The target is Protein yippee-like, from Mesangiospermae.

Target sequence: MAEVVGPRIYSCYNCRNHVCLHDDIISKAFQGRHGRAFLFSHAMNIVVGPKEDRQLMTGLHTVADIYCGDCREVLGWKYERAYEETQKYKEGKFIFEKSKITKENW

Starting nanobody, numbered sequentially along its chain: QVKLEESGGGLVQAGGSLRLSCAASGRTFSISTMGWFRQTPGKERELVAAITVLSGRPHYADSVKGRFTISRDNAKSTVYLQMNSLKPEDTAVYYCAAEEAPDWRKYWGPGTQVTVSS

Modelled complex:
Amino acid sequence: MAEVVGPRIYSCYNCRNHVCLHDDIISKAFQGRHGRAFLFSHAMNIVVGPKEDRQLMTGLHTVADIYCGDCREVLGWKYERAYEETQKYKEGKFIFEKSKITKENW
Amino acid sequence: QVKLEESGGGLVQAGGSLRLSCAASGRTFSISTMGWFRQTPGKERELVAAITVLSGRPHYADSVKGRFTISRDNAKSTVYLQMNSLKPEDTAVYYCAAEEAPDWRKYWGPGTQVTVSS
């Protein structure tokens, strides 16, 4: 059986809204509130919440929760800004908690 | 609820070495970063070193780069600070810290004294 080449979609765990793609994963080496979290280069069908400045152990960051655009469940957060040079790779990128997304038919 | 316990502090002569350990227990699955701060009387706590739990990326204050090494042992939920070429100005109380994501809450150990004599 030939393997299908196409987008591997993650959906919101609660309402199945399509929110991110497997191929957009930058790193799987993050922690969230309920276990593992993945850093993604792009997100779709989400709402970005209020920005908040946080003094993290890796330096000052501006972060915002992200919500499913349909059901408004919190799915993770966005790194709006990272002030330390070694942390700049996270700017504009999205964390989805693994427990808040599910594979869509793959 | 995360509990942190430091060990390995003490008195050492300038140029010497110490190794600090910090064991984490409790609900550690949300801890994204662990590390060490230090404090002298009358000053605020300052970051010494931090390590990201899953990726193992270290971060150091400029004043300790090249002399201190942070590492961790995944099997024991323990981080270590190897302190080499110690100077009297490294004298401080060293606090282990752990940081959650996304709540960004920090947990602190009780602290361990490091004293470097000339």

All structures and outcomes here come from a model's prediction of the complex, not from measurement.

## S32->N

What does S32->N do in CDR1, where the binder's serine only grazes target Q31?

The mutant is a better predicted binder and becomes the reference, the design on which further edits are made. N32 hydrogen-bonds to the backbone of target Q31, probably because its amide reaches farther than serine's hydroxyl. Binder I31 adds a backbone hydrogen bond to the same residue.

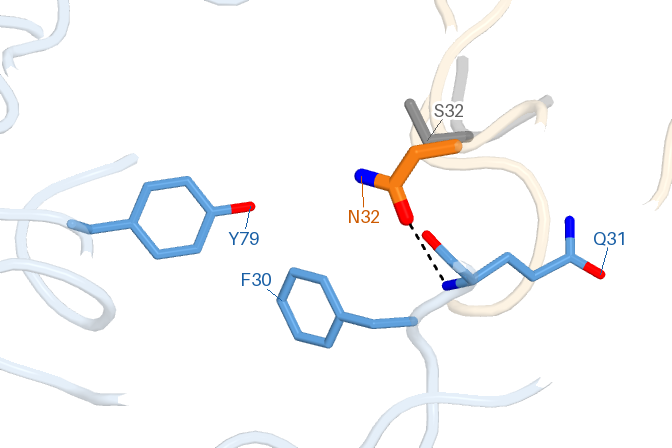
S32->N near target F30, Q31 and Y79, with the old side chain gray, the new one orange and target residues blue. Only one of the repeated predictions is pictured each time, with dashes for its possible hydrogen bonds; some don't hold up in repeat predictions, and the text doesn't count them.

## R27->W and L54->V

Binder R27 has no steady contact, while L54 in CDR2 rests against target A29, F30, Q31 and R36. What follows from R27->W with L54->V?

The pair is computed to be unfavorable and is dropped. W27 finds no partner, and V54 loses target F30 and R36, suggesting that valine is too short.

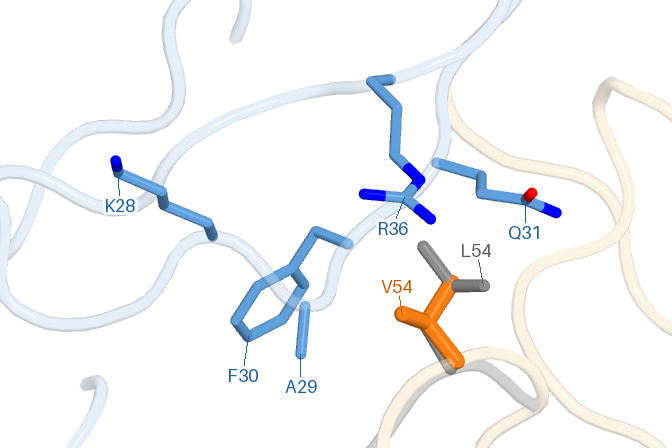
L54->V beside target A29, F30, Q31 and R36.

## L54->W

How does L54->W fare on that same patch of target A29, F30, Q31 and R36?

It gives a poorer predicted binder, so leucine stays. Despite its size, tryptophan also keeps only target A29 and Q31, and several CDR1 contacts disappear. Shape seems to matter more than bulk.

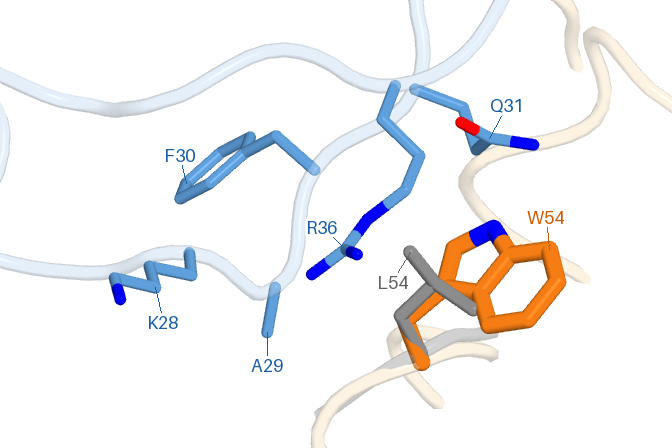
L54->W beside target A29, F30, Q31 and R36.

## R27->E and G35->T

What if R27->E reverses a charge with no steady partner, while G35->T enlarges a glycine that brushes target M57?

The mutant is far less likely to bind, by the model, and is discarded. It cannot be placed reliably on the target, so contacts offer no explanation. Threonine may crowd target M57, but neither edit is tested alone.

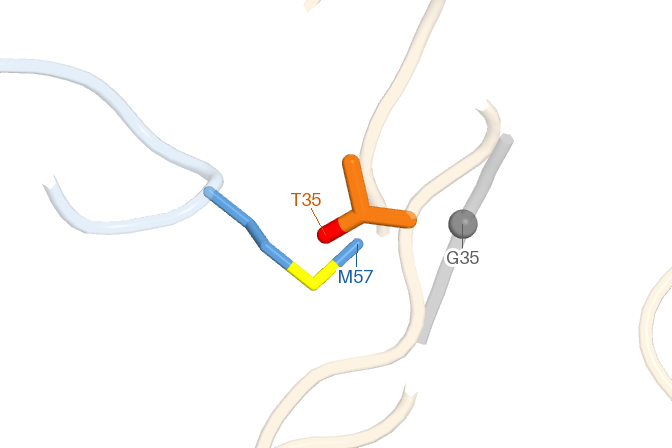
G35->T near target M57, laid onto the reference's pose.

## D103->S and W104->D

In CDR3, D103 forms a salt bridge with target R33, and W104 lies against target R54, L56, V63, W77 and Y79. What do D103->S and W104->D do?

Together they are predicted to stabilize the complex, and both enter the reference. D104 contacts target R54 and Q55 and hydrogen-bonds to the Q55 backbone. The salt bridge, much of the tryptophan's packing and binder A101's backbone bond to target R33 are gone. A carboxylate near the positive R54 may help offset these losses.

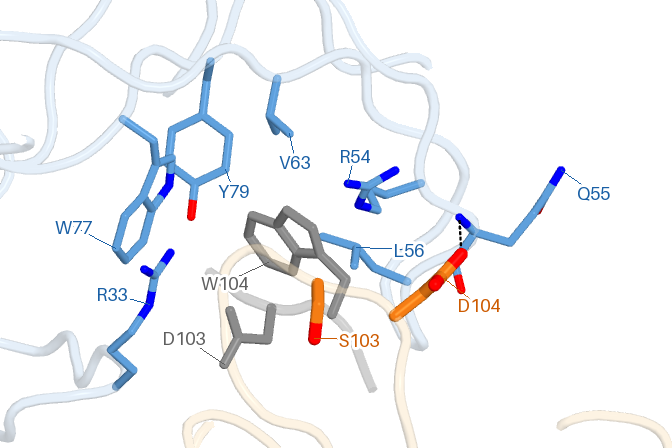
D103->S and W104->D among target R33, R54, Q55, L56 and W77.

## S30->G and A97->R

Binder S30 leans on target R33, and binder A97 just reaches target M57. What comes of S30->G with A97->R?

The result is a much poorer predicted binder with no dependable bound arrangement, and the reference stands. Glycine could loosen CDR1, or arginine could force a bulky charge into the hydrophobic surroundings of target M57.

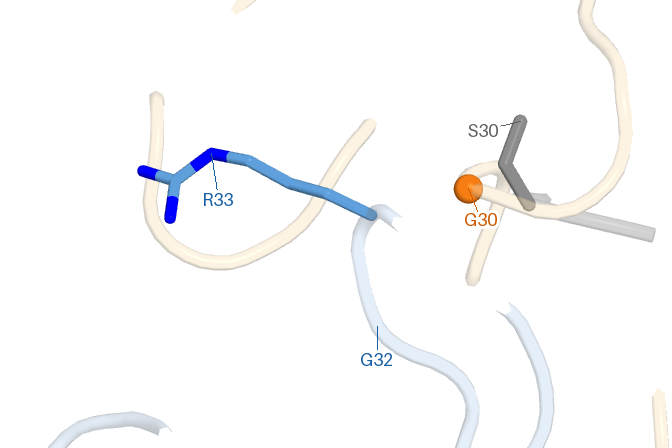
S30->G beside target G32 and R33.

## F29->L and S55->T

Binder F29 touches target H34 and bonds through its backbone to target Q31, while binder S55 skims target A29. How about F29->L with S55->T?

Binding becomes less likely, by the model, and neither edit is kept. L29 retains the backbone bond but loses target H34, while T55 still only skims A29. The missing aromatic ring is a plausible cause.

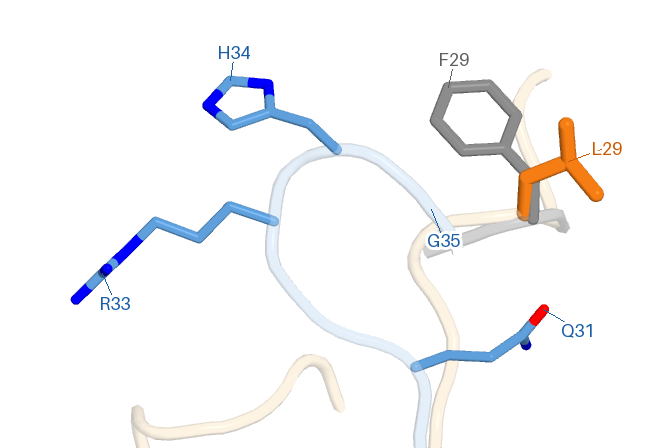
F29->L near target Q31, R33 and H34.

## I31->A and L54->V

What happens when I31->A, at a residue whose backbone bonds to target Q31, accompanies L54->V on the target's A29, F30, Q31 and R36 patch?

The combination is computed to be strongly unfavorable and is set aside. A31 loses the hydrogen bond, V54 again misses target F30 and R36, and binder F29 and S30 lose packing. The isoleucine may help hold CDR1 in shape.

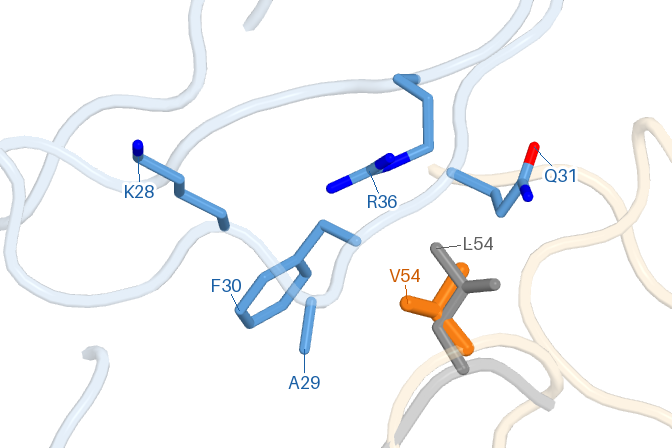
L54->V against target A29, F30, Q31 and R36.

## L54->M and S55->L

With binder L54 on that patch and S55 at the edge of target A29, what do L54->M and S55->L bring?

They are predicted to destabilize the complex and are not retained. L55 settles against target A29, and M54 keeps A29, F30 and Q31 but loses R36. Methionine's flexibility may carry a cost, though the edits are not separated.

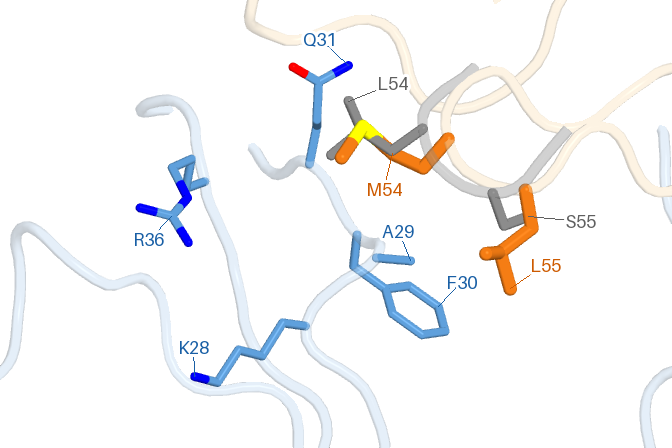
L54->M and S55->L near target A29, F30, Q31 and R36.

## T52->E and E100->I

Neither T52 in CDR2 nor E100 in CDR3 touches the target consistently. What is the effect of T52->E with E100->I?

The mutant is more likely to bind, by the model, and becomes the reference. Binder E52 meets target T58 and hydrogen-bonds to Q87. Binder I100 lies against target R33, whose backbone gains a hydrogen bond from binder R27. Either edit could help by widening the interface.

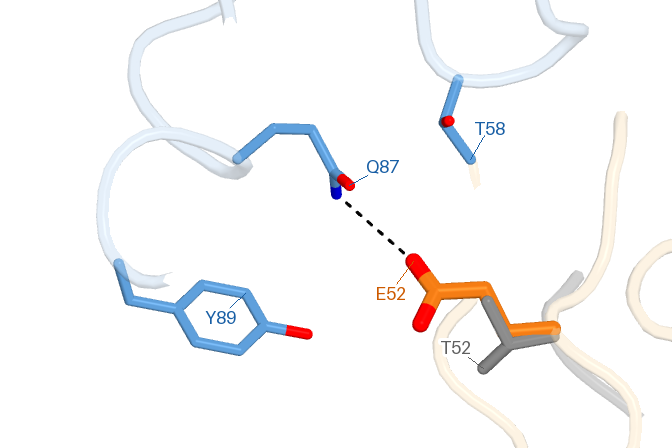
T52->E beside target T58, Q87 and Y89.

## S55->H

Does S55->H matter, given the serine's faint contact with target A29?

Predicted binding is about unchanged, so serine stays. Histidine makes fuller contact with A29, but that extra packing apparently adds little.

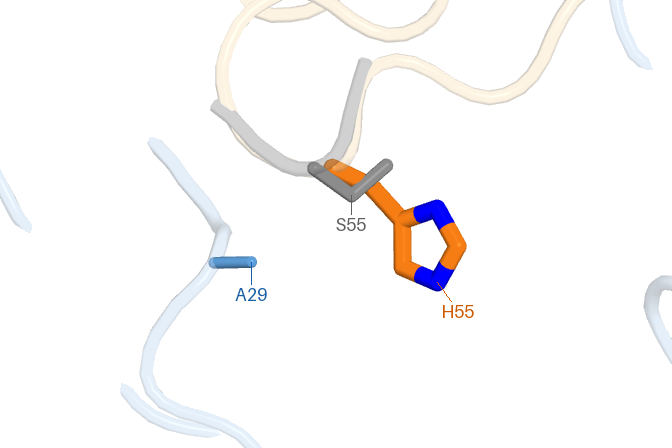
S55->H beside target A29.

## A50->Y and A97->I

Binder A50 and A97 both sit against target M57. What if they grow, through A50->Y and A97->I?

The edits are predicted to destabilize the complex greatly, and both alanines remain. The new side chains still touch M57, and Y50 adds target T58, but framework L47 loses its contact with M57. The larger residues probably overfill the hollow that receives the methionine.

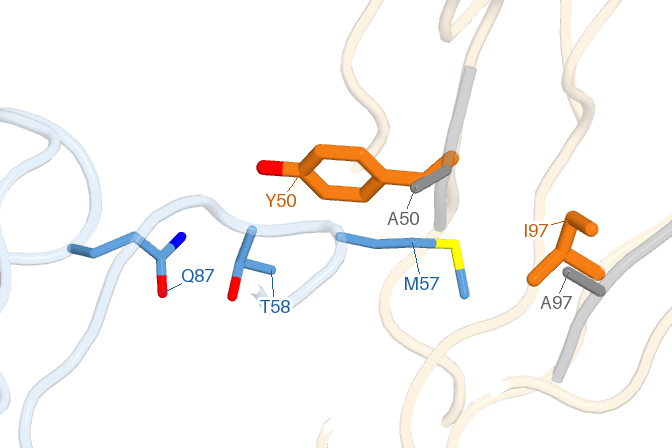
A50->Y and A97->I near target M57, T58 and Q87.

## T28->S and E99->L

Binder T28 grazes target Q31, while binder E99 contacts target L56 and M57 and hydrogen-bonds to the M57 backbone. Where do T28->S and E99->L lead?

They yield a far poorer predicted binder, which is dropped. The model finds no trustworthy placement for it. Leucine's side chain cannot make glutamate's hydrogen bond, a likely cause, although T28->S may contribute.

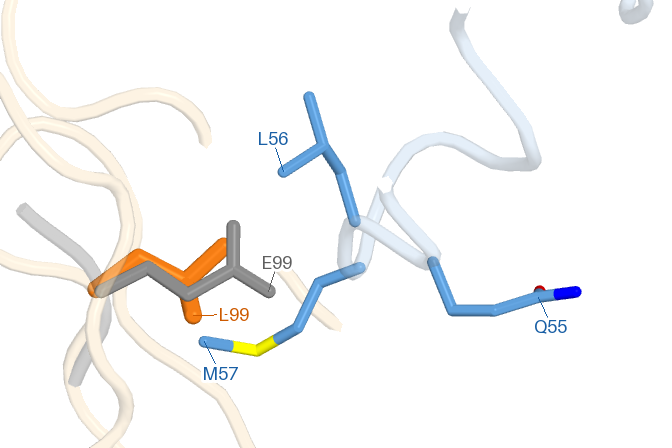
E99->L near target Q55, L56 and M57, laid onto the reference's pose.

## R105->P and K106->Y

In CDR3, R105 has no lasting contact and K106 hydrogen-bonds to the backbone of target Q55. How do R105->P and K106->Y fare?

They are computed to be unfavorable, leaving the reference as it is. Y106 bonds to the backbones of target Q55 and M57. However, binder D104 loses its contact with target R54 and its bond to Q55, and binder E52 loses its bond to target Q87. Proline, itself without a steady partner, may reshape the loop.

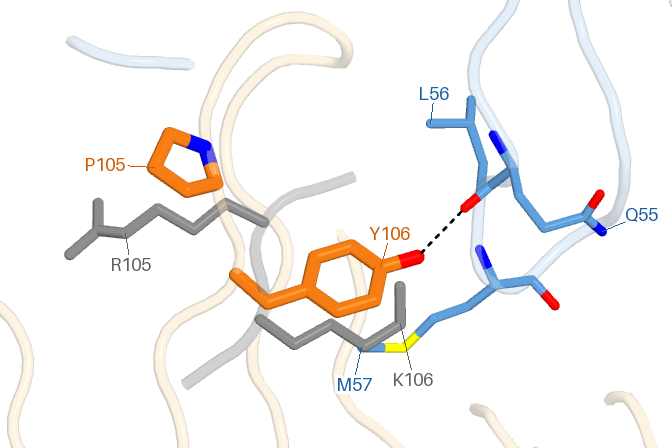
R105->P and K106->Y near target Q55, L56 and M57.

## L54->Y and D104->Q

Binder L54 now covers target A29, F30 and Q31, while binder D104 touches target R54, Q55 and L56 and bonds to the Q55 backbone. What of L54->Y with D104->Q?

By the model, this mutant is much less likely to bind, and it is not kept. Y54 bonds to target Q31 and reaches R36 but loses F30. Q104 retains only target R54. Both a poorer fit and the loss of charge could contribute.

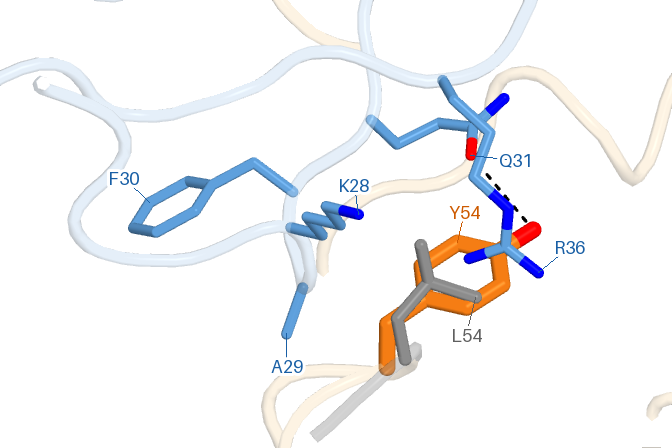
L54->Y beside target A29, F30, Q31 and R36.

## D104->L

What does D104->L do alone, replacing the aspartate that engages target R54, Q55 and L56?

It is computed to be highly unfavorable, so aspartate stays. Leucine touches only target L56, the bond to Q55 is gone, and binder S30 and I100 lose their packing against target R33. The site appears to prefer a negatively charged hydrogen-bond acceptor to a hydrophobic group.

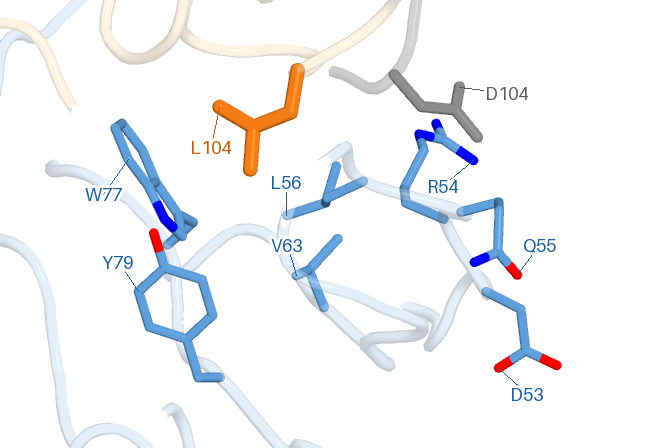
D104->L among target R54, Q55, L56 and W77.

## S103->R

Binder S103 makes only glancing contact with target R54 and L56. What does S103->R change?

The mutant is a poorer predicted binder, and serine is retained. R103 forms salt bridges with target E52 and D65 but sits close to the positive target R54, while binder D104 loses its hold on R54 and Q55. Repulsion and those lost contacts probably outweigh the new bridges.

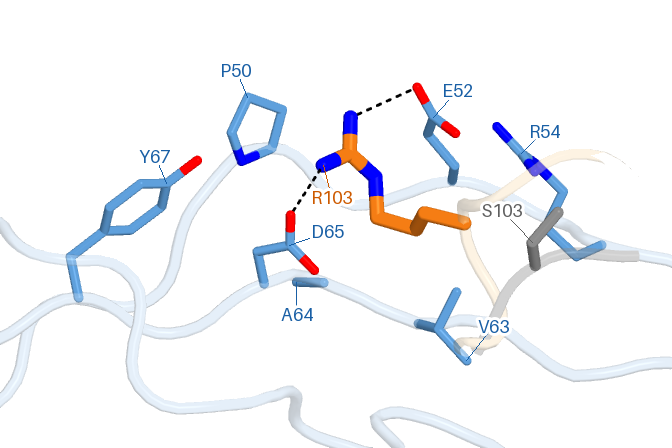
S103->R near target E52, R54, V63 and D65.

## The resulting design

Which design comes out best?

It carries S32->N, T52->E, E100->I, D103->S and W104->D, and is a far better predicted binder than the starting nanobody.

Final sequence: QVKLEESGGGLVQAGGSLRLSCAASGRTFSINTMGWFRQTPGKERELVAAIEVLSGRPHYADSVKGRFTISRDNAKSTVYLQMNSLKPEDTAVYYCAAEIAPSDRKYWGPGTQVTVSS

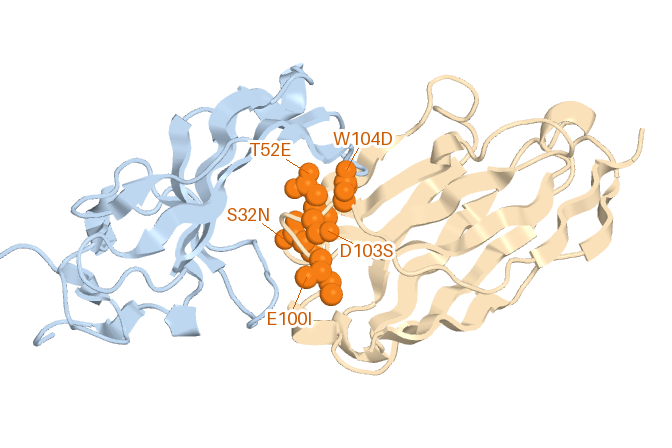
The final complex, with the target pale blue, the binder pale orange and side chains that differ from the start as orange spheres.

## What the target wants

What do the predictions favor in a binder?

They favor room for target M57 among binder T33, F37, L47, A50 and A97, with small residues at 35, 50 and 97 and with E99 bonding to the methionine's backbone. Short polar side chains suit other stretches of target backbone: binder N32 at Q31, and the acidic D104 at Q55, beside R54. Leucine is the best residue tried at binder 54, against target A29, F30 and Q31. Binder E52 and I100, tested only together, add a hydrogen bond to target Q87 and packing against R33.

The predictions argue against leucine at binder 104, arginine at 103 and tryptophan at 54. From paired edits only, they also discourage crowding target M57, shortening binder I31 and making binder 99 hydrophobic.